# Fitting a minibinder to a hydrophobic surface of sigma-70

A surface made largely of leucine, valine, alanine and proline poses an awkward chemical problem. It offers plenty of carbon to bury but few side chains with which to make directional bonds, so a binder has to match its shape while finding partners for exposed backbone and the occasional polar group. The site here was of that kind, and it belonged to an actinomycete RNA polymerase subunit sigma-70, possibly a single domain of the protein. All structures and changes in binding described below were predicted by computation, and none was measured.

Target sequence: MATRPLISLLHPDVVLHADALAVPKARPVVVRGAQTVAKSATAAASRAQFTGLALVNGLPGLAMLRHGRLCLVLTFTVTDGLITEIDVIGDPARLAALDLAVPEA

Starting design, a minibinder of 65 residues: MIRFRREGDRLILELSPGRVVVIDLSRYKRVSVKDGETLEERLRRFMSREEREAAEILEELAEAQ

Modelled complex:
Amino acid sequence: MATRPLISLLHPDVVLHADALAVPKARPVVVRGAQTVAKSATAAASRAQFTGLALVNGLPGLAMLRHGRLCLVLTFTVTDGLITEIDVIGDPARLAALDLAVPEA
Amino acid sequence: MIRFRREGDRLILELSPGRVVVIDLSRYKRVSVKDGETLEERLRRFMSREEREAAEILEELAEAQ
């Protein structure tokens, strides 16, 4: 059985965007629908050695690191208590431009 | 079901029925992306158990079956 908390957090019409450098095919990806989005973001997670919770431009997100370097960021846009948009950022220029905040002490 | 919302400096996430995680956003401080090793060290040292749990659940959103 699929993980139920994943689906219940996603709006049925959720959209995931991944930039070309976030995916193996090196092309931007757009995925729609909660079932399909839940399947499609798996590739992002497999590249990280460490994943931590962060604020990304003021929104909740994930910072994914490999060899001590930030390699991917996921952001989550929430509307009415459900995730409506996921942005997967792998482009180094986009990563460098983020306002990233993490827990301290 | 309460799922995912922000109330001021609190991020509230209902991971499953009866399991609610509250994250204190006032603990968060801006970091430079260029300081990757410092970023990882801070996350390893300062993420609370609740924050680790939230990250694992959100990462599982990416690992659907």

The binder had four strands followed by two helices. Its strand 4 and the adjoining loops paired with the backbone of the target's C-terminal stretch, from L100 to E104. Helix 1 lay against target F50, L65 and that same stretch, while helix 2 ran from target L53 toward L6. Each new design carried a single edit to the best design so far and was compared with it.

## Helix 1 and the target's C-terminal stretch

The edit L39→I changed a helix 1 leucine that sat among target L65, L70, L100 and V102. It was predicted to be beneficial, and this became the best design so far. The isoleucine kept only L65 and L100. Nearby, binder R42 gained packing against target E104, although binder E40 lost a hydrogen bond to the backbone of target G68. A shorter reach evidently did no harm, and the compact, branched side chain may have let the helix seat more comfortably.

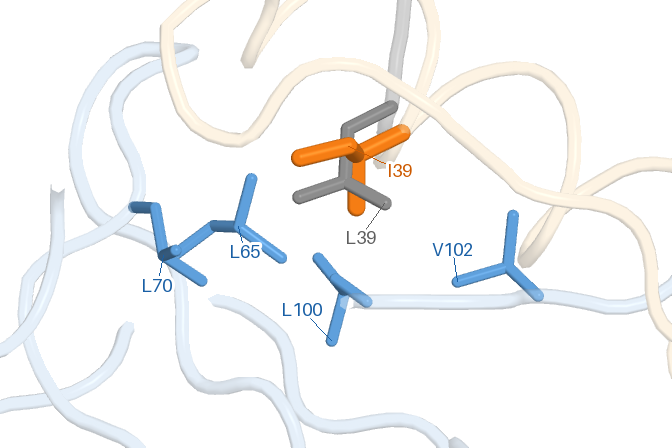
Binder L39→I beside target L65, L70, L100 and V102, with the old side chain in gray, the new one in orange and the target's residues in blue. These views use one predicted model apiece and draw its polar contacts as dashes; the text follows the consensus of the predictions, so the two can differ.

With I39 carried forward, F46→G removed the ring at the far end of helix 1, which had rested on target P103, E104 and A105. The modelled interaction got weaker. Glycine only grazed P103, and binder E40, L43 and R44 all came away from target F50, despite some new helix contacts with target T51, L65 and G68. Aromatic rings stack well on proline, and losing that broad face was probably the main cost.

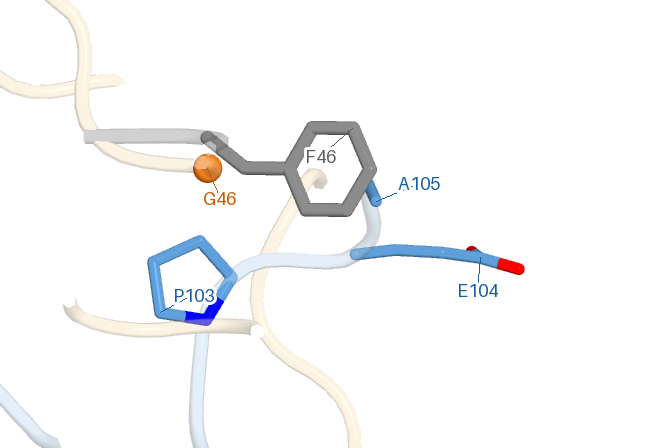
Binder F46→G with target P103, E104 and A105.

E37→D shortened an acidic helix 1 residue whose backbone was hydrogen-bonded to the backbone of target G68. The edit was predicted to be neutral and was not kept. Aspartate retained only a glancing contact with G68, which suggests that the bond at this loop contributed little.

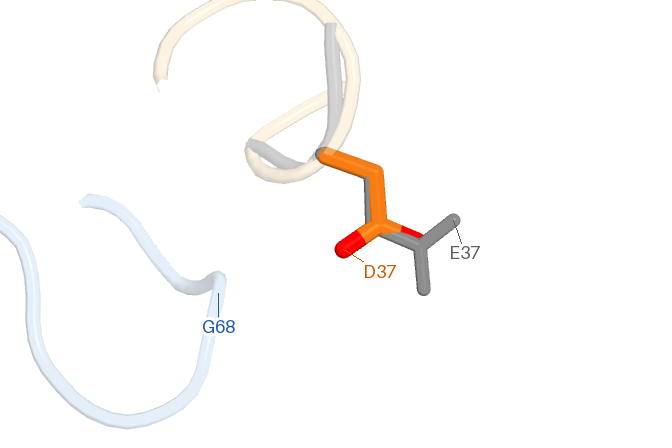
Binder E37→D next to target G68.

F46→A put a methyl group where the binder's ring had covered target P103, E104 and A105. This was predicted to be deleterious. Alanine still reached all three residues, and binder E51 picked up P103 as well. Touching the same residues is not the same as burying them, however, and a methyl presumably covered too little of the tail.

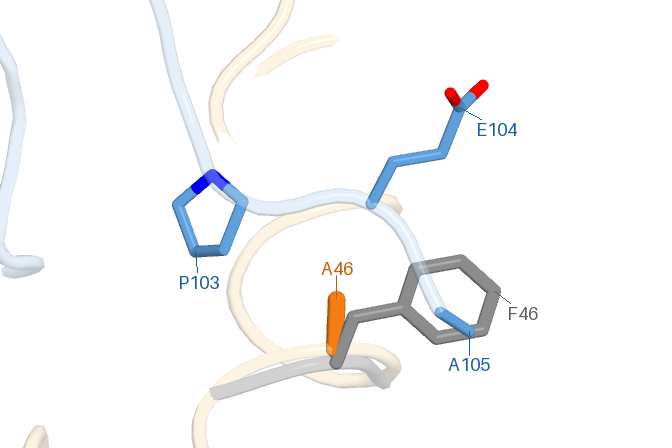
Binder F46→A against target P103, E104 and A105.

## Helix 2, strand 3 and the target's sheet

Just beyond helix 2, E63→L replaced a binder glutamate that had only brushed target S40 and T42. The modelled interaction got stronger, and the design carrying both I39 and L63 became the best so far. The leucine packed against target M64 and L74, both on strands. The likely explanation is that a charged residue with little to do had given way to one that could bury a neighbouring nonpolar patch.

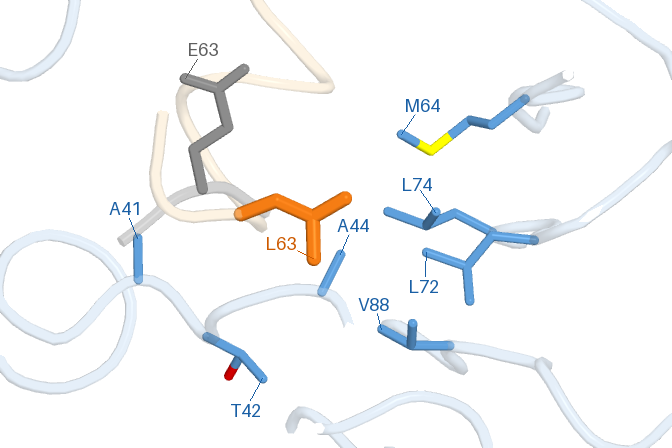
Binder E63→L with target T42, M64, L72 and L74 among the surrounding residues.

E59→M altered a helix 2 glutamate that hydrogen-bonded to target T51 and lay against T51 and M64. The prediction was a deleterious change. Methionine preserved the packing on both residues but lost the hydrogen bond. Since the other contacts held, the carboxylate's pairing with the threonine seems to have been worth more than extra hydrophobicity.

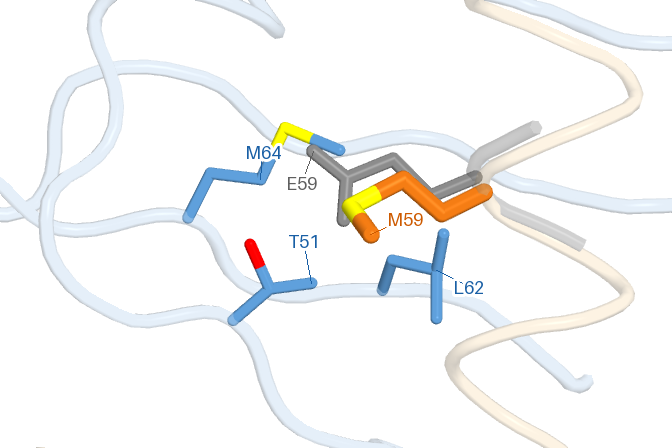
Binder E59→M near target T51, L62 and M64.

On the binder's strand 3, I23→S exchanged an isoleucine resting on target L53 for a small polar residue. The modelled interaction weakened. Serine made no lasting contact with the target, and binder L43, R44 and M47 all left target F50. Binder Y28 found a hydrogen bond to the backbone of L53, but this apparently could not make up for the lost nonpolar cover.

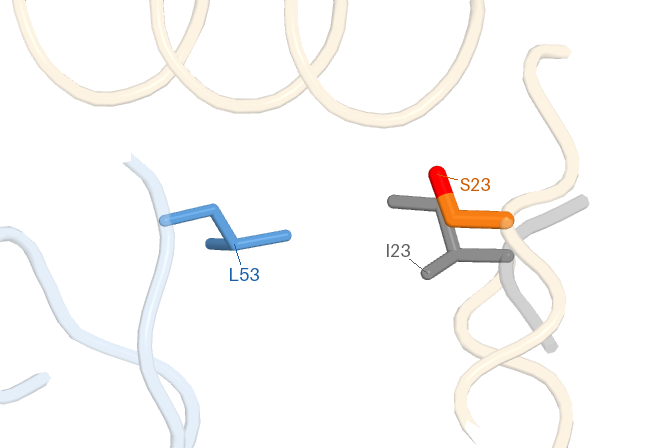
Binder I23→S beside target L53.

I39→F brought an aromatic ring to the helix 1 position where isoleucine touched target L65 and L100. It was predicted to be strongly deleterious. The ring reached more of the target, adding A63, L70 and V102, but binder V33 lost target L98 and L100, and binder R6 lost its hydrogen bond to the backbone of target G58. Taken with the comparison of leucine and isoleucine, this suggests a confined space in which extra bulk displaces the neighbouring contacts.

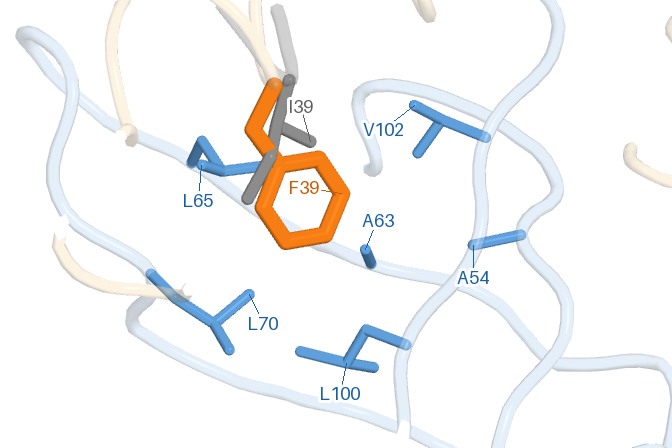
Binder I39→F among target A63, L65, L70, L100 and V102.

E59→L substituted a branched hydrocarbon for the binder glutamate that bonded to target T51 and packed on T51 and M64. The modelled interaction became much weaker. Leucine touched T51 and L62, without the hydrogen bond or the M64 contact, while binder L63 slipped off target L74 and binder M47 off target F50. Like methionine, it had no polar tip to offer T51, and its stiffer shape may account for the wider disturbance and greater cost.

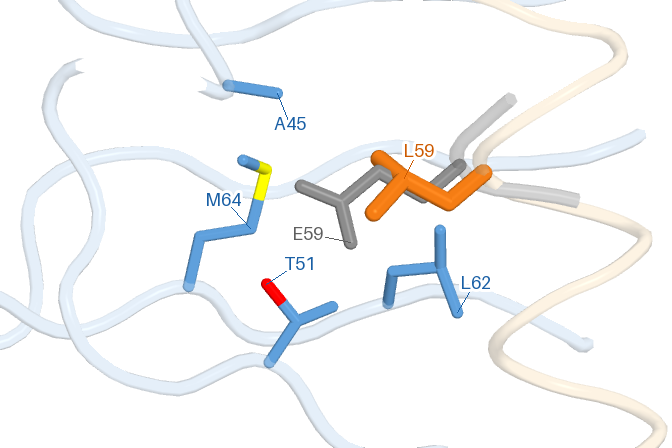
Binder E59→L near target T51, L62 and M64.

## Helix 1 and the binder's C-terminal loop

F46→V placed a small branched side chain where the binder's phenylalanine met target P103, E104 and A105. A weaker interaction was predicted. Valine touched the same three residues and nothing changed elsewhere, so the loss seems to have been local. Nonpolar character alone probably could not stand in for a wide, flat ring.

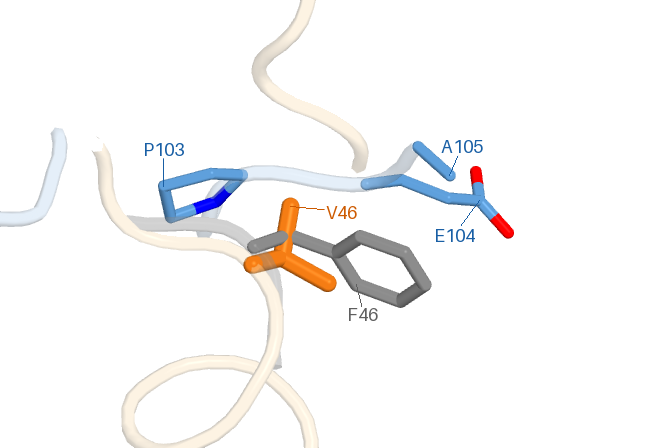
Binder F46→V against target P103, E104 and A105.

E40→L changed a helix 1 glutamate that by then made only marginal contact with target F50, L65 and G68. The edit was predicted to be highly deleterious. Leucine found no real seat, merely skimming target T51 and L65. Binder L43 and R44 lost target F50, with L43 gaining T51, and binder R42 traded packing on target E104 for P103. The residue's own contacts do not explain so large an effect, though the other changes suggest a shift of helix 1. Unlike position 63, this lightly engaged position did not profit from a leucine.

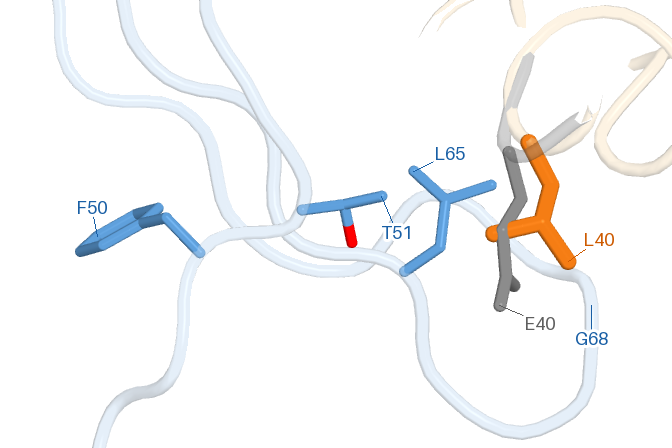
Binder E40→L with target F50, T51, L65 and G68.

With F46→I, a larger aliphatic residue replaced the binder's ring over target P103, E104 and A105. The modelled interaction got much weaker. Isoleucine kept all three partners, and binder Y28 even gained target L53. The missing ring was presumably part of the cost, and branching next to the backbone can sit poorly in a helix, but the contacts do not show why isoleucine fared so much worse than valine.

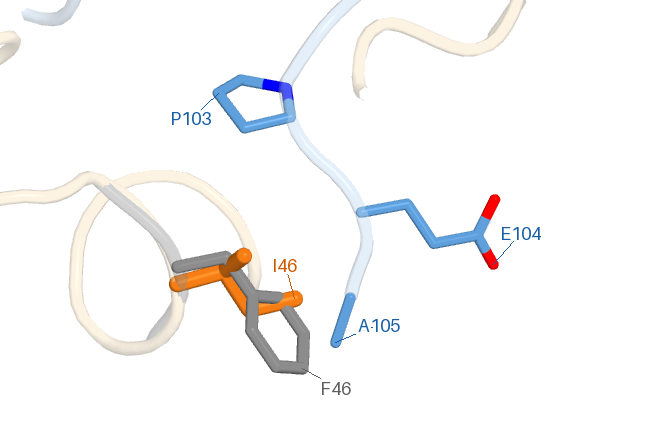
Binder F46→I against target P103, E104 and A105.

Near the binder's C terminus, A64→G stripped the methyl from a residue that touched target A43 and shared a backbone hydrogen bond with target T42. The modelled interaction was essentially unchanged, and A64 stayed. Glycine gave up both contacts and only brushed target S40, so this attachment to the target's loop appears to have carried little weight.

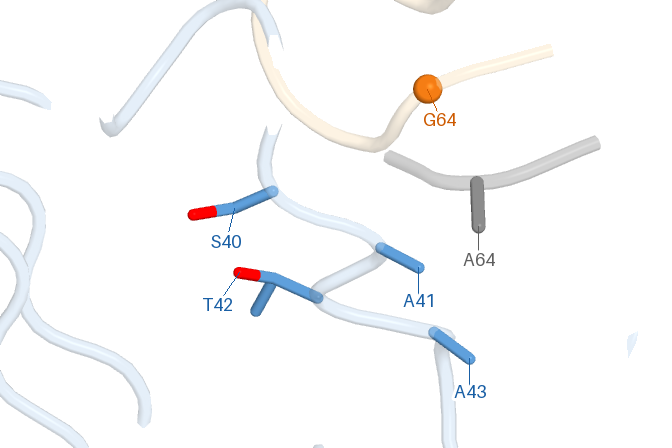
Binder A64→G beside target S40, A41, T42 and A43.

F46→N introduced an amide in place of the binder's ring on target P103, E104 and A105. The change was predicted to be deleterious. Asparagine kept those contacts and added a hydrogen bond to the backbone of P103, while binder R27 gained one to the backbone of E104. Against that, binder L43 and R44 left target F50, and binder R6 lost its bond to target G58. Hydrogen bonds on an exposed tail compete with water, and they probably repaid little of what the ring had provided.

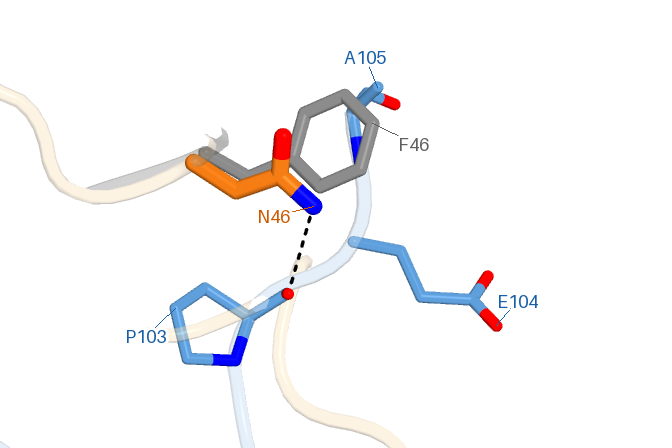
Binder F46→N with target P103, E104 and A105.

## The binder's sheet and the target's two ends

L15→I swapped isomers on the binder's strand 2, where leucine had scarcely reached target P5. It was predicted to be neutral and was not carried forward. Isoleucine stayed just as far out on the fringe, and a new contact between binder Y28 and target L53 made no evident difference. Both side chains suit a strand, and the target probably had little chance to distinguish them.

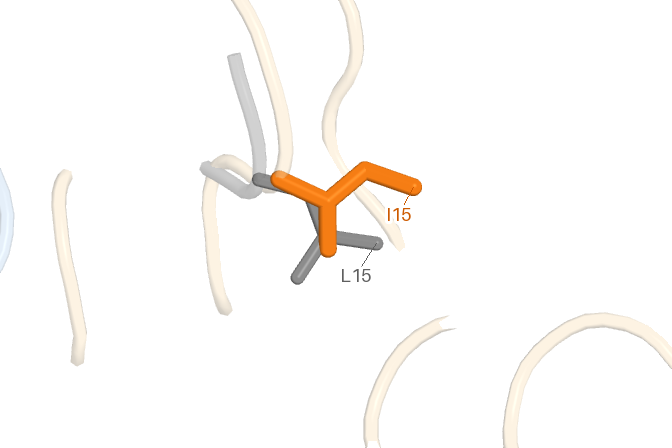
Binder L15→I, with no target residue close enough to be drawn.

On strand 1, F4→Y added a hydroxyl to a binder ring that lay on target P60, V78 and I83, at a residue whose backbone bonded to target G81. Here the modelled interaction got weaker. Tyrosine kept P60 and V78 but lost I83 and the backbone bond. Farther off, binder R6, V33 and M47 lost target G58, L98 and F50, respectively. The hydroxyl may have been hard to accommodate in this nonpolar recess, nudging the binder out of position.

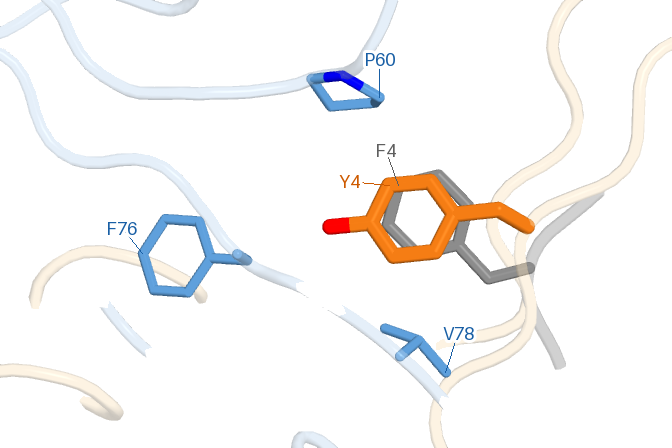
Binder F4→Y near target P60, F76 and V78, with the old binder laid onto the new pose.

F46→E put a negative charge where the binder's phenylalanine packed on target P103, E104 and A105. This edit was predicted to be deleterious. Glutamate still lay along those residues, while binder L63 lost target L74. A carboxylate is an unlikely partner for the acidic E104, but since uncharged replacements also weakened the modelled interaction, the absent ring is the simpler explanation.

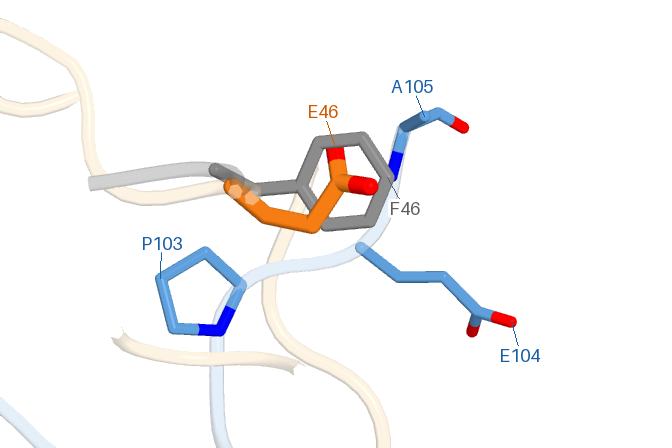
Binder F46→E against target P103, E104 and A105.

I57→V trimmed a carbon from a helix 2 residue in contact with target L6. The predicted effect was neutral, so I57 remained. Valine still reached L6, and binder R3 gained a contact with target L9. The smaller side chain was apparently enough for this spot on the target's N-terminal helix.

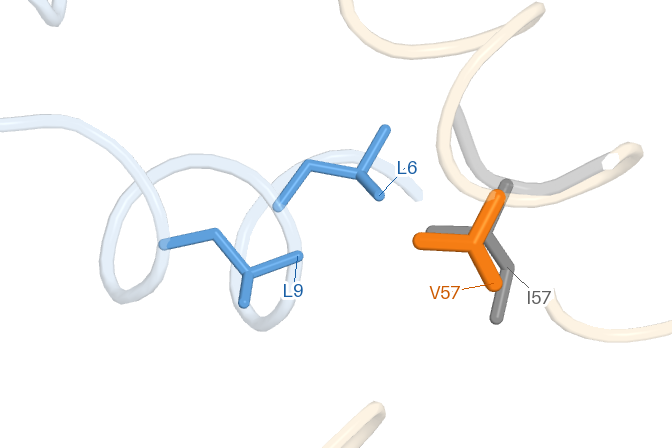
Binder I57→V beside target L6 and L9.

A turn farther along helix 2, L61→Y replaced a binder leucine that packed on target L6 and L10. The modelled interaction got weaker. Tyrosine extended its contacts to target I7 and L9 and hydrogen-bonded to the backbone of P5 and L6, but binder I57 lost its hold on L6. The larger ring may have crowded the two helices, and burying its hydroxyl may have cost as much as the new bonds returned.

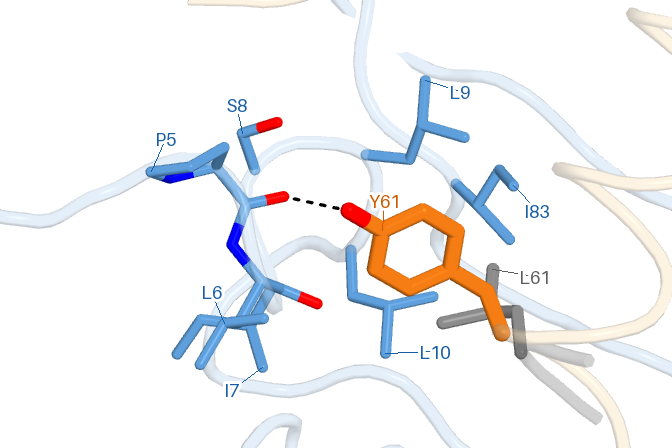
Binder L61→Y with target P5, L6, I7, L9 and L10.

## The assembled interface

The best design overall differed from the start by L39→I and E63→L, each predicted to be beneficial when it was introduced. Its modelled interaction was much stronger than that of the starting design, and the interface was predicted with confidence.

Final sequence: MIRFRREGDRLILELSPGRVVVIDLSRYKRVSVKDGETIEERLRRFMSREEREAAEILEELALAQ

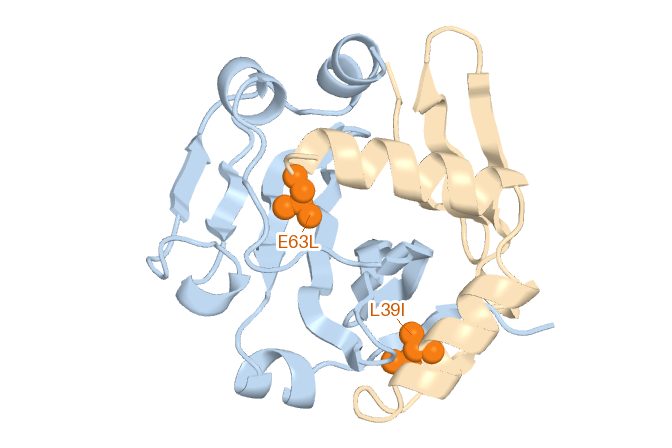
The whole final complex, with the target in pale blue, the binder in pale orange and the side chains that differ from the start as orange spheres.

## What this target wants from a binder

The predictions favored nonpolar side chains fitted to their particular patches. Binder position 39 did best with a compact isoleucine against target L65 and L100, and position 63 with a leucine reaching target M64 and L74. Phenylalanine was preferred at position 46, over the target's P103 to A105 tail, to every replacement tried, and at position 4, on target P60, V78 and I83, to tyrosine. Isoleucine was favored over serine at position 23 for covering target L53, and leucine over tyrosine at position 61, beside target L6 and L10.

Some polar residues were also worth keeping. The predictions favored glutamate at binder position 59, where it bonded to target T51, and at position 40, for less obvious reasons. The backbone pairing of binder K29 and V31 with target V102 and L100, and the salt bridges from binder R30 and R42 to target D99 and E104, were present in both the starting and final models, although those residues were never edited. Binder positions 15, 37, 57 and 64 tolerated the modest edits tried.

The predictions argued against aromatic bulk at positions 39 and 61, a hydroxyl on the ring at position 4, loss of the ring at position 46, and hydrophobic replacements for E40 or E59. Losing the packing of binder L43 and R44 on target F50 repeatedly accompanied a weaker modelled interaction. Extra contacts or hydrogen bonds at an edited residue were a poor guide on their own, and the favored edits were those that left most of the surrounding packing in place.